Tuning a minibinder against bacterial peptide deformylase

The starting design is a 75-residue minibinder that lays two helices and a long tail against bacterial peptide deformylase, the enzyme that removes the formyl group from newly made proteins.

Target sequence: MPVRAVVRLPERVLKLRSEELRGRSPEDLIADLIDTMRASPACVGLASPQLGVNRRVIVVDVTNHPKTKTCHGLVCLVDPVVIDSSGREVGREGCMSVPDLTANVTRAQRVVVQGVDQHGSLRVVATDAFEARALQHEIDHLDGLLILDRVTSPSTDVFRRQTYR

Starting binder: QKIYRIKLEDKDGDIIVFKATNPQYLLYMIYQRFALDDVELFKEAKKQYDELVADEEDEEDDEDDYYYSSYYYYR

All structures here are computed, so every effect on binding is a prediction rather than a measurement.

On the binder's first helix, P23, Q24 and Y25 rest against the target's P154–R160 stretch, while L27, Y28 and Y31 cover a largely hydrophobic patch around target L101 and L148. The second helix sets V39 and F42 on target P10, and its K46 forms a salt bridge with target D100. The tail begins with an acidic run near target R160 and R92, then becomes rich in tyrosine. Each step mutates the template, meaning the best design so far.

1. Y66R and Y68F leave predicted binding essentially unchanged. Binder position 66 has no stable partner as either tyrosine or arginine. Y68 only grazes target R92, G94, C95 and F130, whereas phenylalanine, lacking the hydroxyl, settles on target E93 and T102. The pose shifts and binder Y67 loses T102, so one contact may simply replace another. The starting design remains the template.

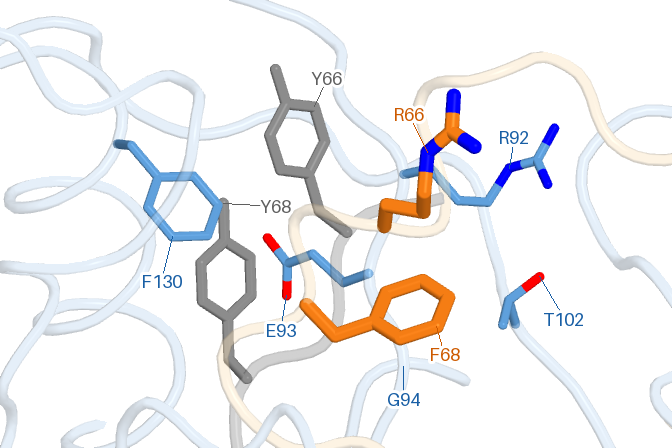
Y68F and Y66R near target R92, E93 and T102, with the old binder laid onto the new pose, old side chains in gray, new ones in orange and target residues in blue. Throughout, dashed lines are the polar contacts of just the one model drawn; the description keeps to bonds found in a majority of the models.

2. With D64T and Y74Q, predicted binding stays about the same. Threonine gives up the aspartate's faint contact with target R92, and glutamine brushes target K67 where the tyrosine had no regular partner. Neither position seems to contribute much, and neither mutation is kept.

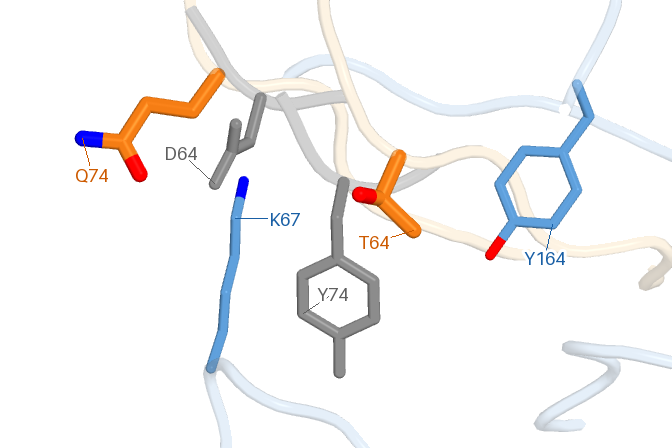
D64T and Y74Q with target K67 and Y164, the old binder overlaid on the new pose.

3. N22R and L36E improve predicted binding, and the pair enters the template. N22 hardly reaches target S155, but the longer arginine hydrogen-bonds to its backbone. L36 lies against target R12 and K15, both positively charged; glutamate keeps the K15 contact and makes a salt bridge with R12. The pose shifts, bringing binder Y25 onto target S155. Both mutations make chemical sense, though their contributions cannot be separated.

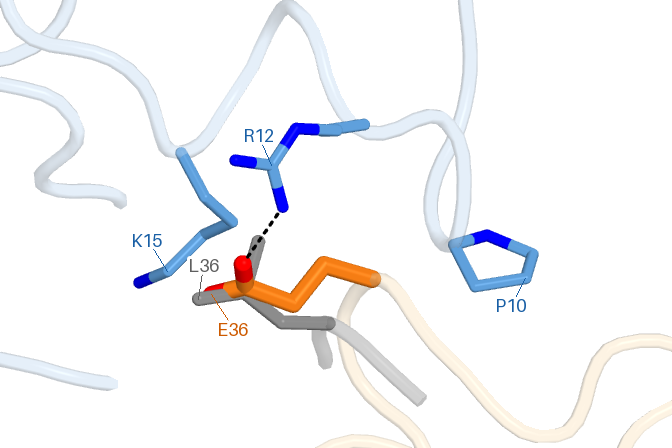
L36E beside target P10, R12 and K15.

4. Y31R together with E59Q greatly reduces predicted binding. In the template, Y31 sits among target L9, V98, L101 and L148 and hydrogen-bonds to target D100, while E59 only skims target V158–R160. The variant has no reliable pose, so its contacts are unknown. Placing a charge in that hydrophobic patch is a plausible cause, although E59Q may share the blame. Both are discarded.

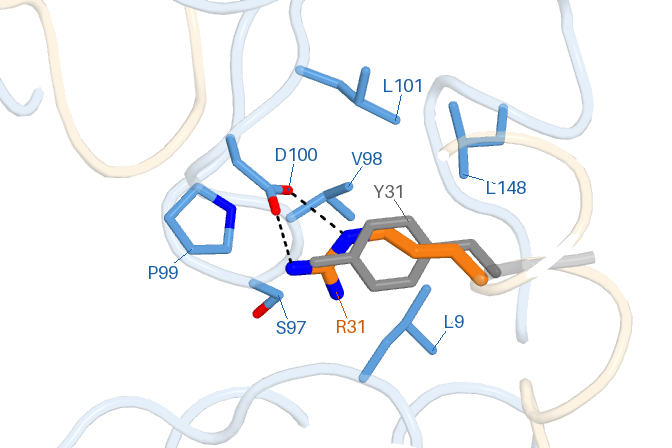
Y31R with target L9, V98, D100, L101 and L148.

5. Q24R, on its own, reduces predicted binding and is dropped. The glutamine lies against target V158, F159 and R160, and the arginine variant cannot be placed with confidence. A longer side chain may crowd this site, and its positive charge may be unwelcome beside target R160.

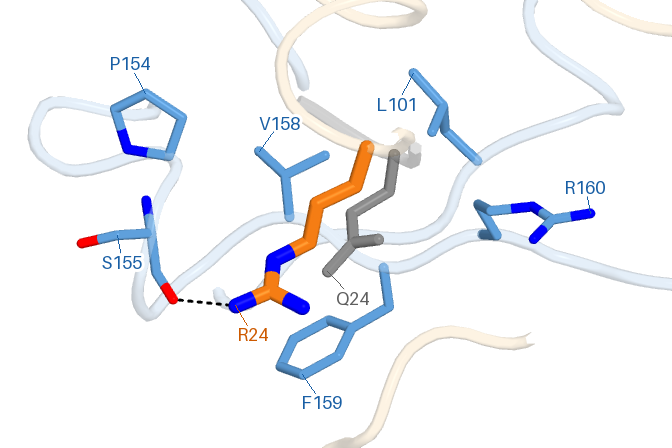
Q24R near target L101, V158, F159 and R160.

6. After R22F and Q32Y, predicted binding is sharply reduced, and the template stands. Phenylalanine cannot supply the hydrogen bond that R22 gives to the backbone of target S155. Tyrosine adds bulk where Q32 lightly touches target L148 and D149. Either could be costly, and there is no trustworthy pose to help tell them apart.

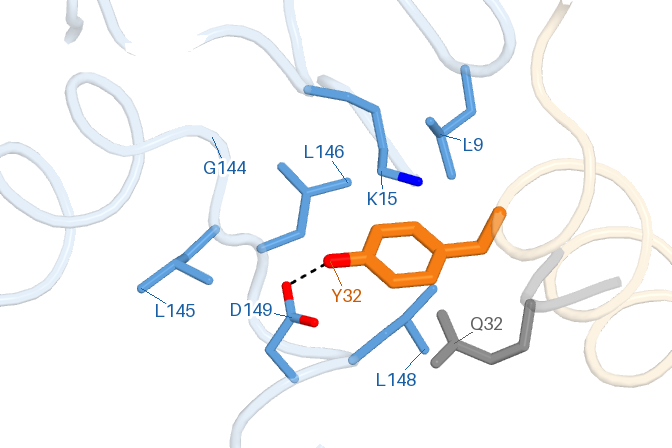
Q32Y near target K15, L146, L148 and D149.

7. Q24A improves predicted binding and is carried forward. Alanine touches the same target residues as glutamine, V158, F159 and R160, with only a methyl group. Binder R22 gains a hydrogen bond to the backbone of target V158, and the backbone of binder V53 gains one to target R160, although binder E60 loses a salt bridge with target R165. The credit belongs to this single mutation, which probably lets the helix seat more snugly.

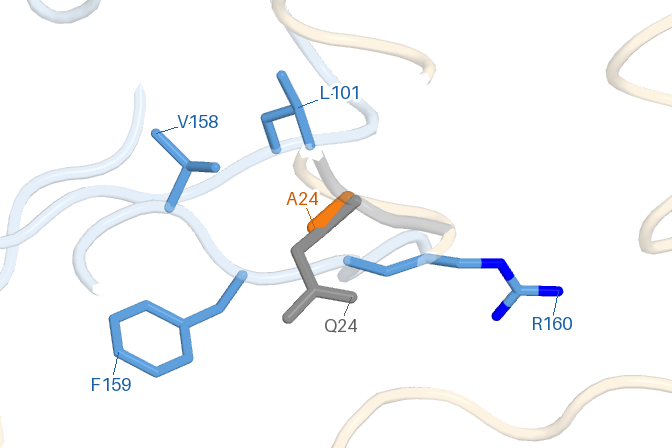
Q24A against target L101, V158, F159 and R160.

8. Y31M and A35V make little difference to predicted binding and are not retained. Methionine keeps the tyrosine's contacts with target L9, V98 and L148 and adds P99, but loses L101 and the D100 hydrogen bond. Valine rests on target L9 and K15, where alanine made only glancing contacts. Hydrophobic packing may be the main need at binder position 31, though the valine could be offsetting a loss.

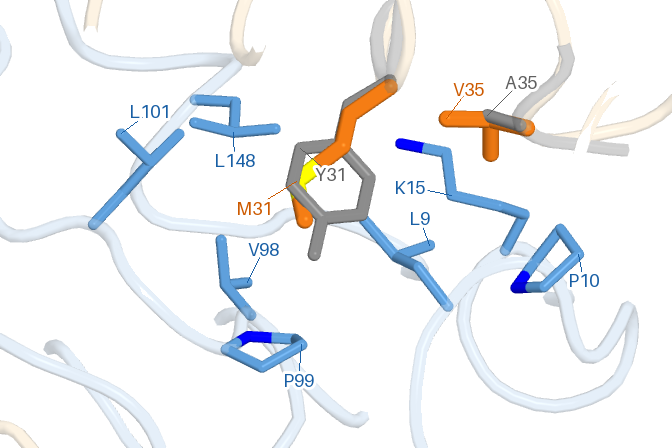
Y31M and A35V among target L9, K15, V98, P99 and L148.

9. Y66Q leaves predicted binding about level. Neither the aromatic ring nor the polar amide finds a lasting partner on the target, which fits the indifference of this tail position in step 1. The template keeps its tyrosine.

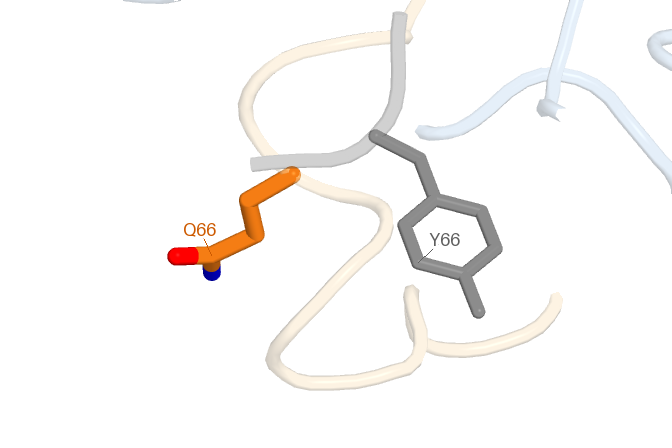
Y66Q, with the old binder overlaid on the new pose and no target residue close enough to draw.

10. Combining L27Y, E63Q and S69N improves predicted binding, giving a new template. Y27 retains the leucine's contacts with target D100 and L101 and extends to L148. N69 lies against target E93 and H137, where serine had only marginal contacts, and Q63 loses a faint touch on target R92. Meanwhile, binder Y31 leaves target V98 and L101 and hydrogen-bonds to target K15. The larger ring at 27 may cover the hydrophobic patch better, but no single mutation can claim the gain.

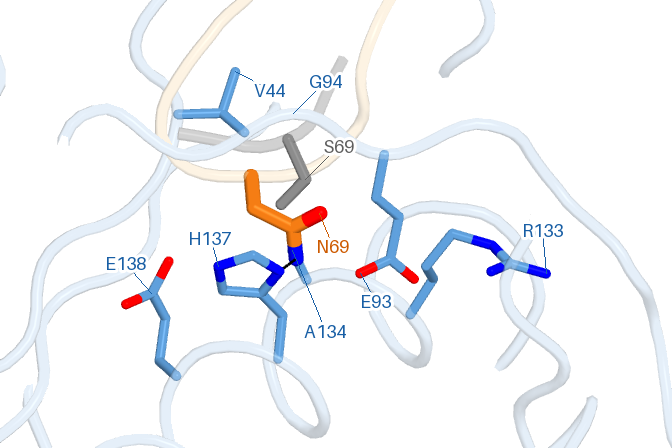
S69N near target V44, E93, G94 and H137.

11. With D65S, predicted binding is effectively unchanged. Serine touches target R92, whereas aspartate had no consistent contact. One small contact from a loop apparently adds little, and the mutation is left behind.

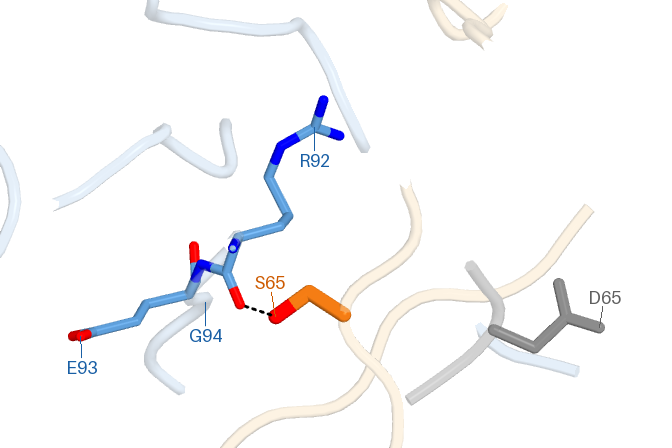
D65S beside target R92, E93 and G94, the old binder overlaid on the new pose.

12. V39P, F42Y and E60D strongly reduce predicted binding, so the set is rejected. In the template, V39 rests on target P10, F42 on target L9 and P10, and E60 has no firm partner. The variant yields no dependable pose. Proline can disturb a helix, and a new hydroxyl may suit a hydrophobic contact poorly, but this step alone cannot identify the cause.

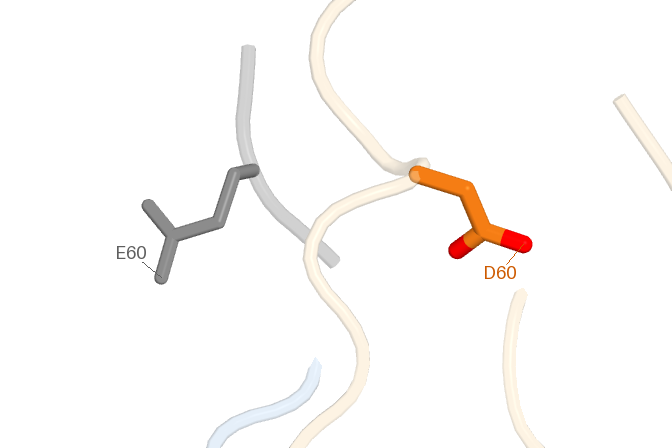
E60D, with the variant laid onto the earlier pose and no target residue within drawing range.

13. D58P, E59D and E60D improve predicted binding, and all three join the template. P58 stays against target R161 and Q162 but gives up the aspartate's salt bridge to R160 and hydrogen bond to Q162. D59 preserves the glutamate's packing on target F159 and R160 and its hydrogen bonds to the R160 backbone. Binder position 60 remains unengaged. The pose shifts and other polar contacts disappear, so the contacts do not explain the gain; proline may help by stiffening the tail.

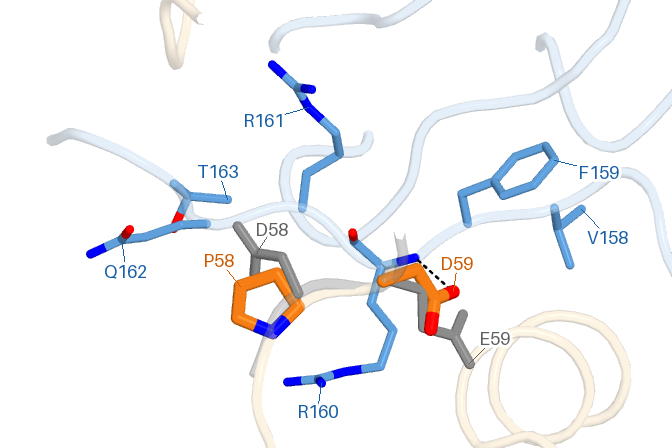
D58P and E59D along target V158 through T163.

14. Under Y31Q, P58L and Y67N, predicted binding falls steeply, and none is kept. By now Y31 contacts target L9, K15, L146, L148 and D149, with hydrogen bonds to K15 and D149. Glutamine retains only L9 and L148. L58 adds target R160 to the proline's contacts, and binder position 67 stays peripheral. As the pose shifts, binder Y27 loses target L148 and binder F42 loses target L9. Removing the ring at 31 is a likely cause, though losing the rigid proline could also matter.

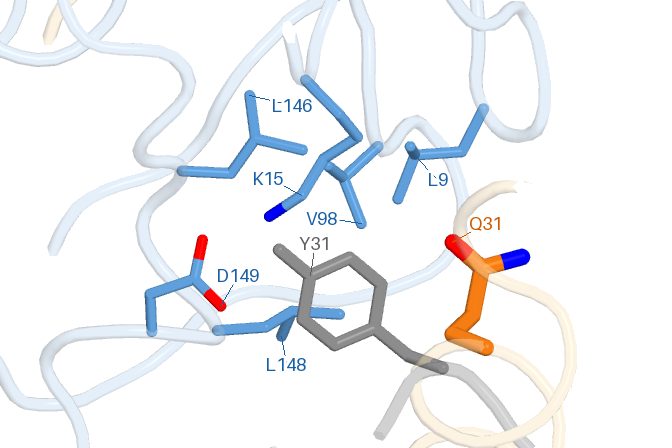
Y31Q among target L9, K15, L146, L148 and D149.

15. V39P and E57P produce no clear change in predicted binding, and the template holds. P39 sits on target P10 as valine did. P57 keeps the hydrogen bond to target R160, which uses the binder's backbone and so needs no glutamate side chain. With V39P tolerated here and E60D in step 13, F42Y becomes the leading suspect in step 12, although it has not been tested alone.

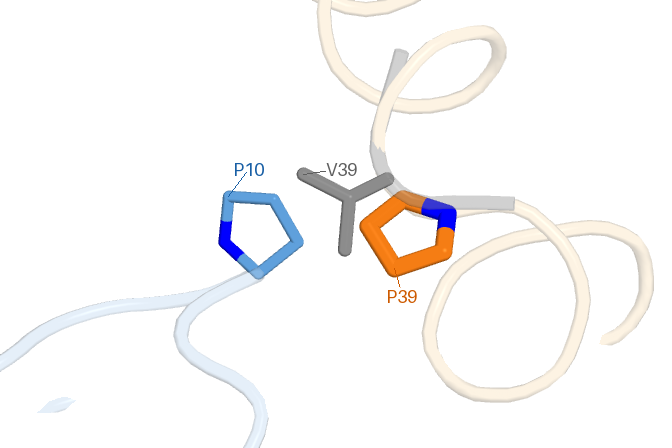
V39P next to target P10.

16. Y68S and S70G leave predicted binding much as it was and are not adopted. The smaller residues lose fleeting contacts, those of Y68 with target A42 and G94 and that of S70 with target P41. Those touches seem to be worth little.

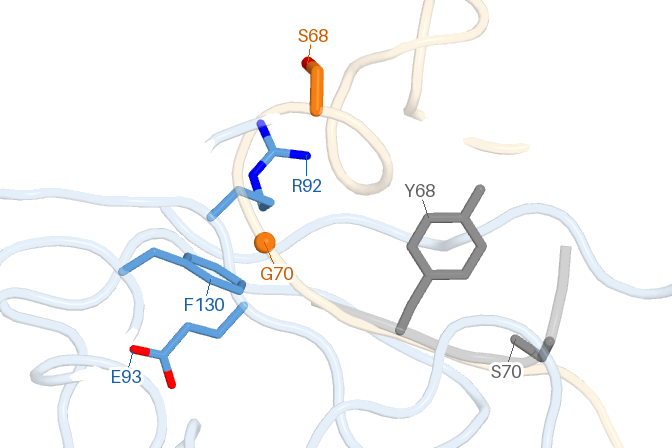
Y68S and S70G with target R92, E93 and F130, the old binder overlaid on the new pose.

17. For A24S with Y71N, predicted binding is roughly unchanged, so the template stays. Serine, still small, keeps the alanine's contacts with target V158 and F159 and adds a hydrogen bond to the V158 backbone. N71 makes only light contacts, losing the backbone hydrogen bond from Y71 to target R161 and its packing on target Q162 and Y164. The effects may both be minor, or they may cancel.

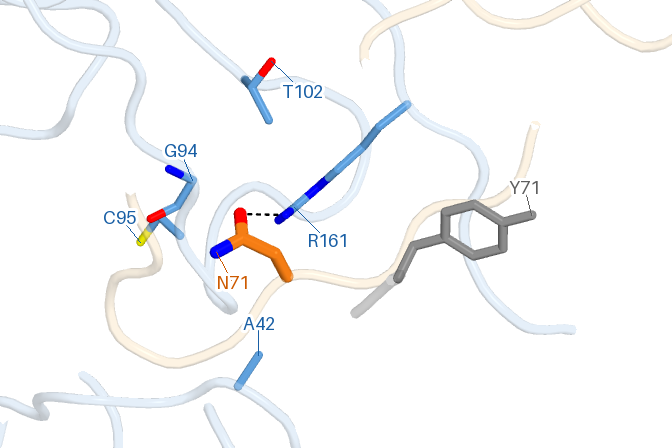
Y71N near target A42, G94, C95 and R161, the old binder overlaid on the new pose.

18. A24L reduces predicted binding and is set aside. Leucine touches more of the target than alanine, adding L101 and R160, and some hydrogen bonds appear elsewhere. However, binder R22 loses its bonds to the backbone of target S155 and V158, and binder P23 comes off target R160. The extra bulk probably props this end of the helix away, consistent with glutamine and arginine also faring worse than alanine.

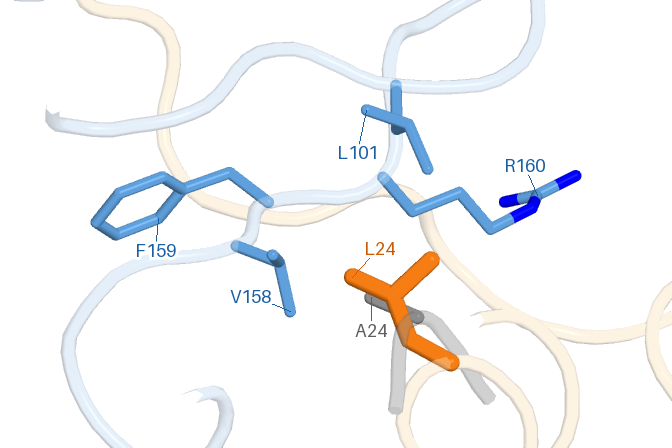
A24L against target L101, V158, F159 and R160.

The best design overall comes from step 13, and its predicted binding is greatly improved over the start, with a confidently modeled interface. It carries N22R, Q24A, L27Y, L36E, D58P, E59D, E60D, E63Q and S69N.

Final binder: QKIYRIKLEDKDGDIIVFKATRPAYLYYMIYQRFAEDDVELFKEAKKQYDELVADEEPDDDDQDDYYYNSYYYYR

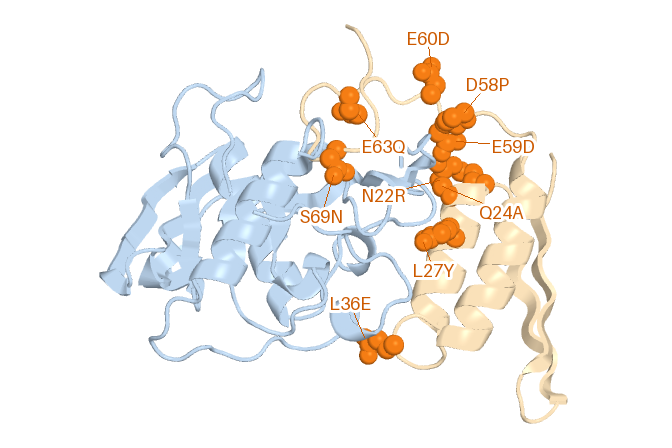
The final complex, with the target in pale blue, the binder in pale orange and side chains that differ from the start as orange spheres.

What does this target want from a binder? Along its P154–R160 stretch, the predictions favor a close fit. The clearest lesson is a small side chain at binder position 24: alanine is favored and serine appears tolerated, while glutamine, leucine and arginine are best avoided. Nearby, an arginine at binder position 22 can donate hydrogen bonds to the target's backbone.

Around target L9, L101 and L148, the predictions favor large side chains with hydrophobic surface, here binder Y27, Y28 and Y31. Methionine appears acceptable at 31, whereas arginine and glutamine both occur in variants with large predicted losses. Binder V39 and F42 cover target P10, and keeping phenylalanine at 42 is the safer choice. At the edges, the favored design matches charges, with binder E36 by target K15 and binder K46 paired with target D100.

In the tail, the predictions favor P58 and D59 lying along target F159–Q162, where the hydrogen bonds rely on backbone atoms. The mutations tried at binder positions 64, 65, 66, 68, 70 and 74 barely move predicted binding, which suggests that the two helices and the early tail carry most of the interface.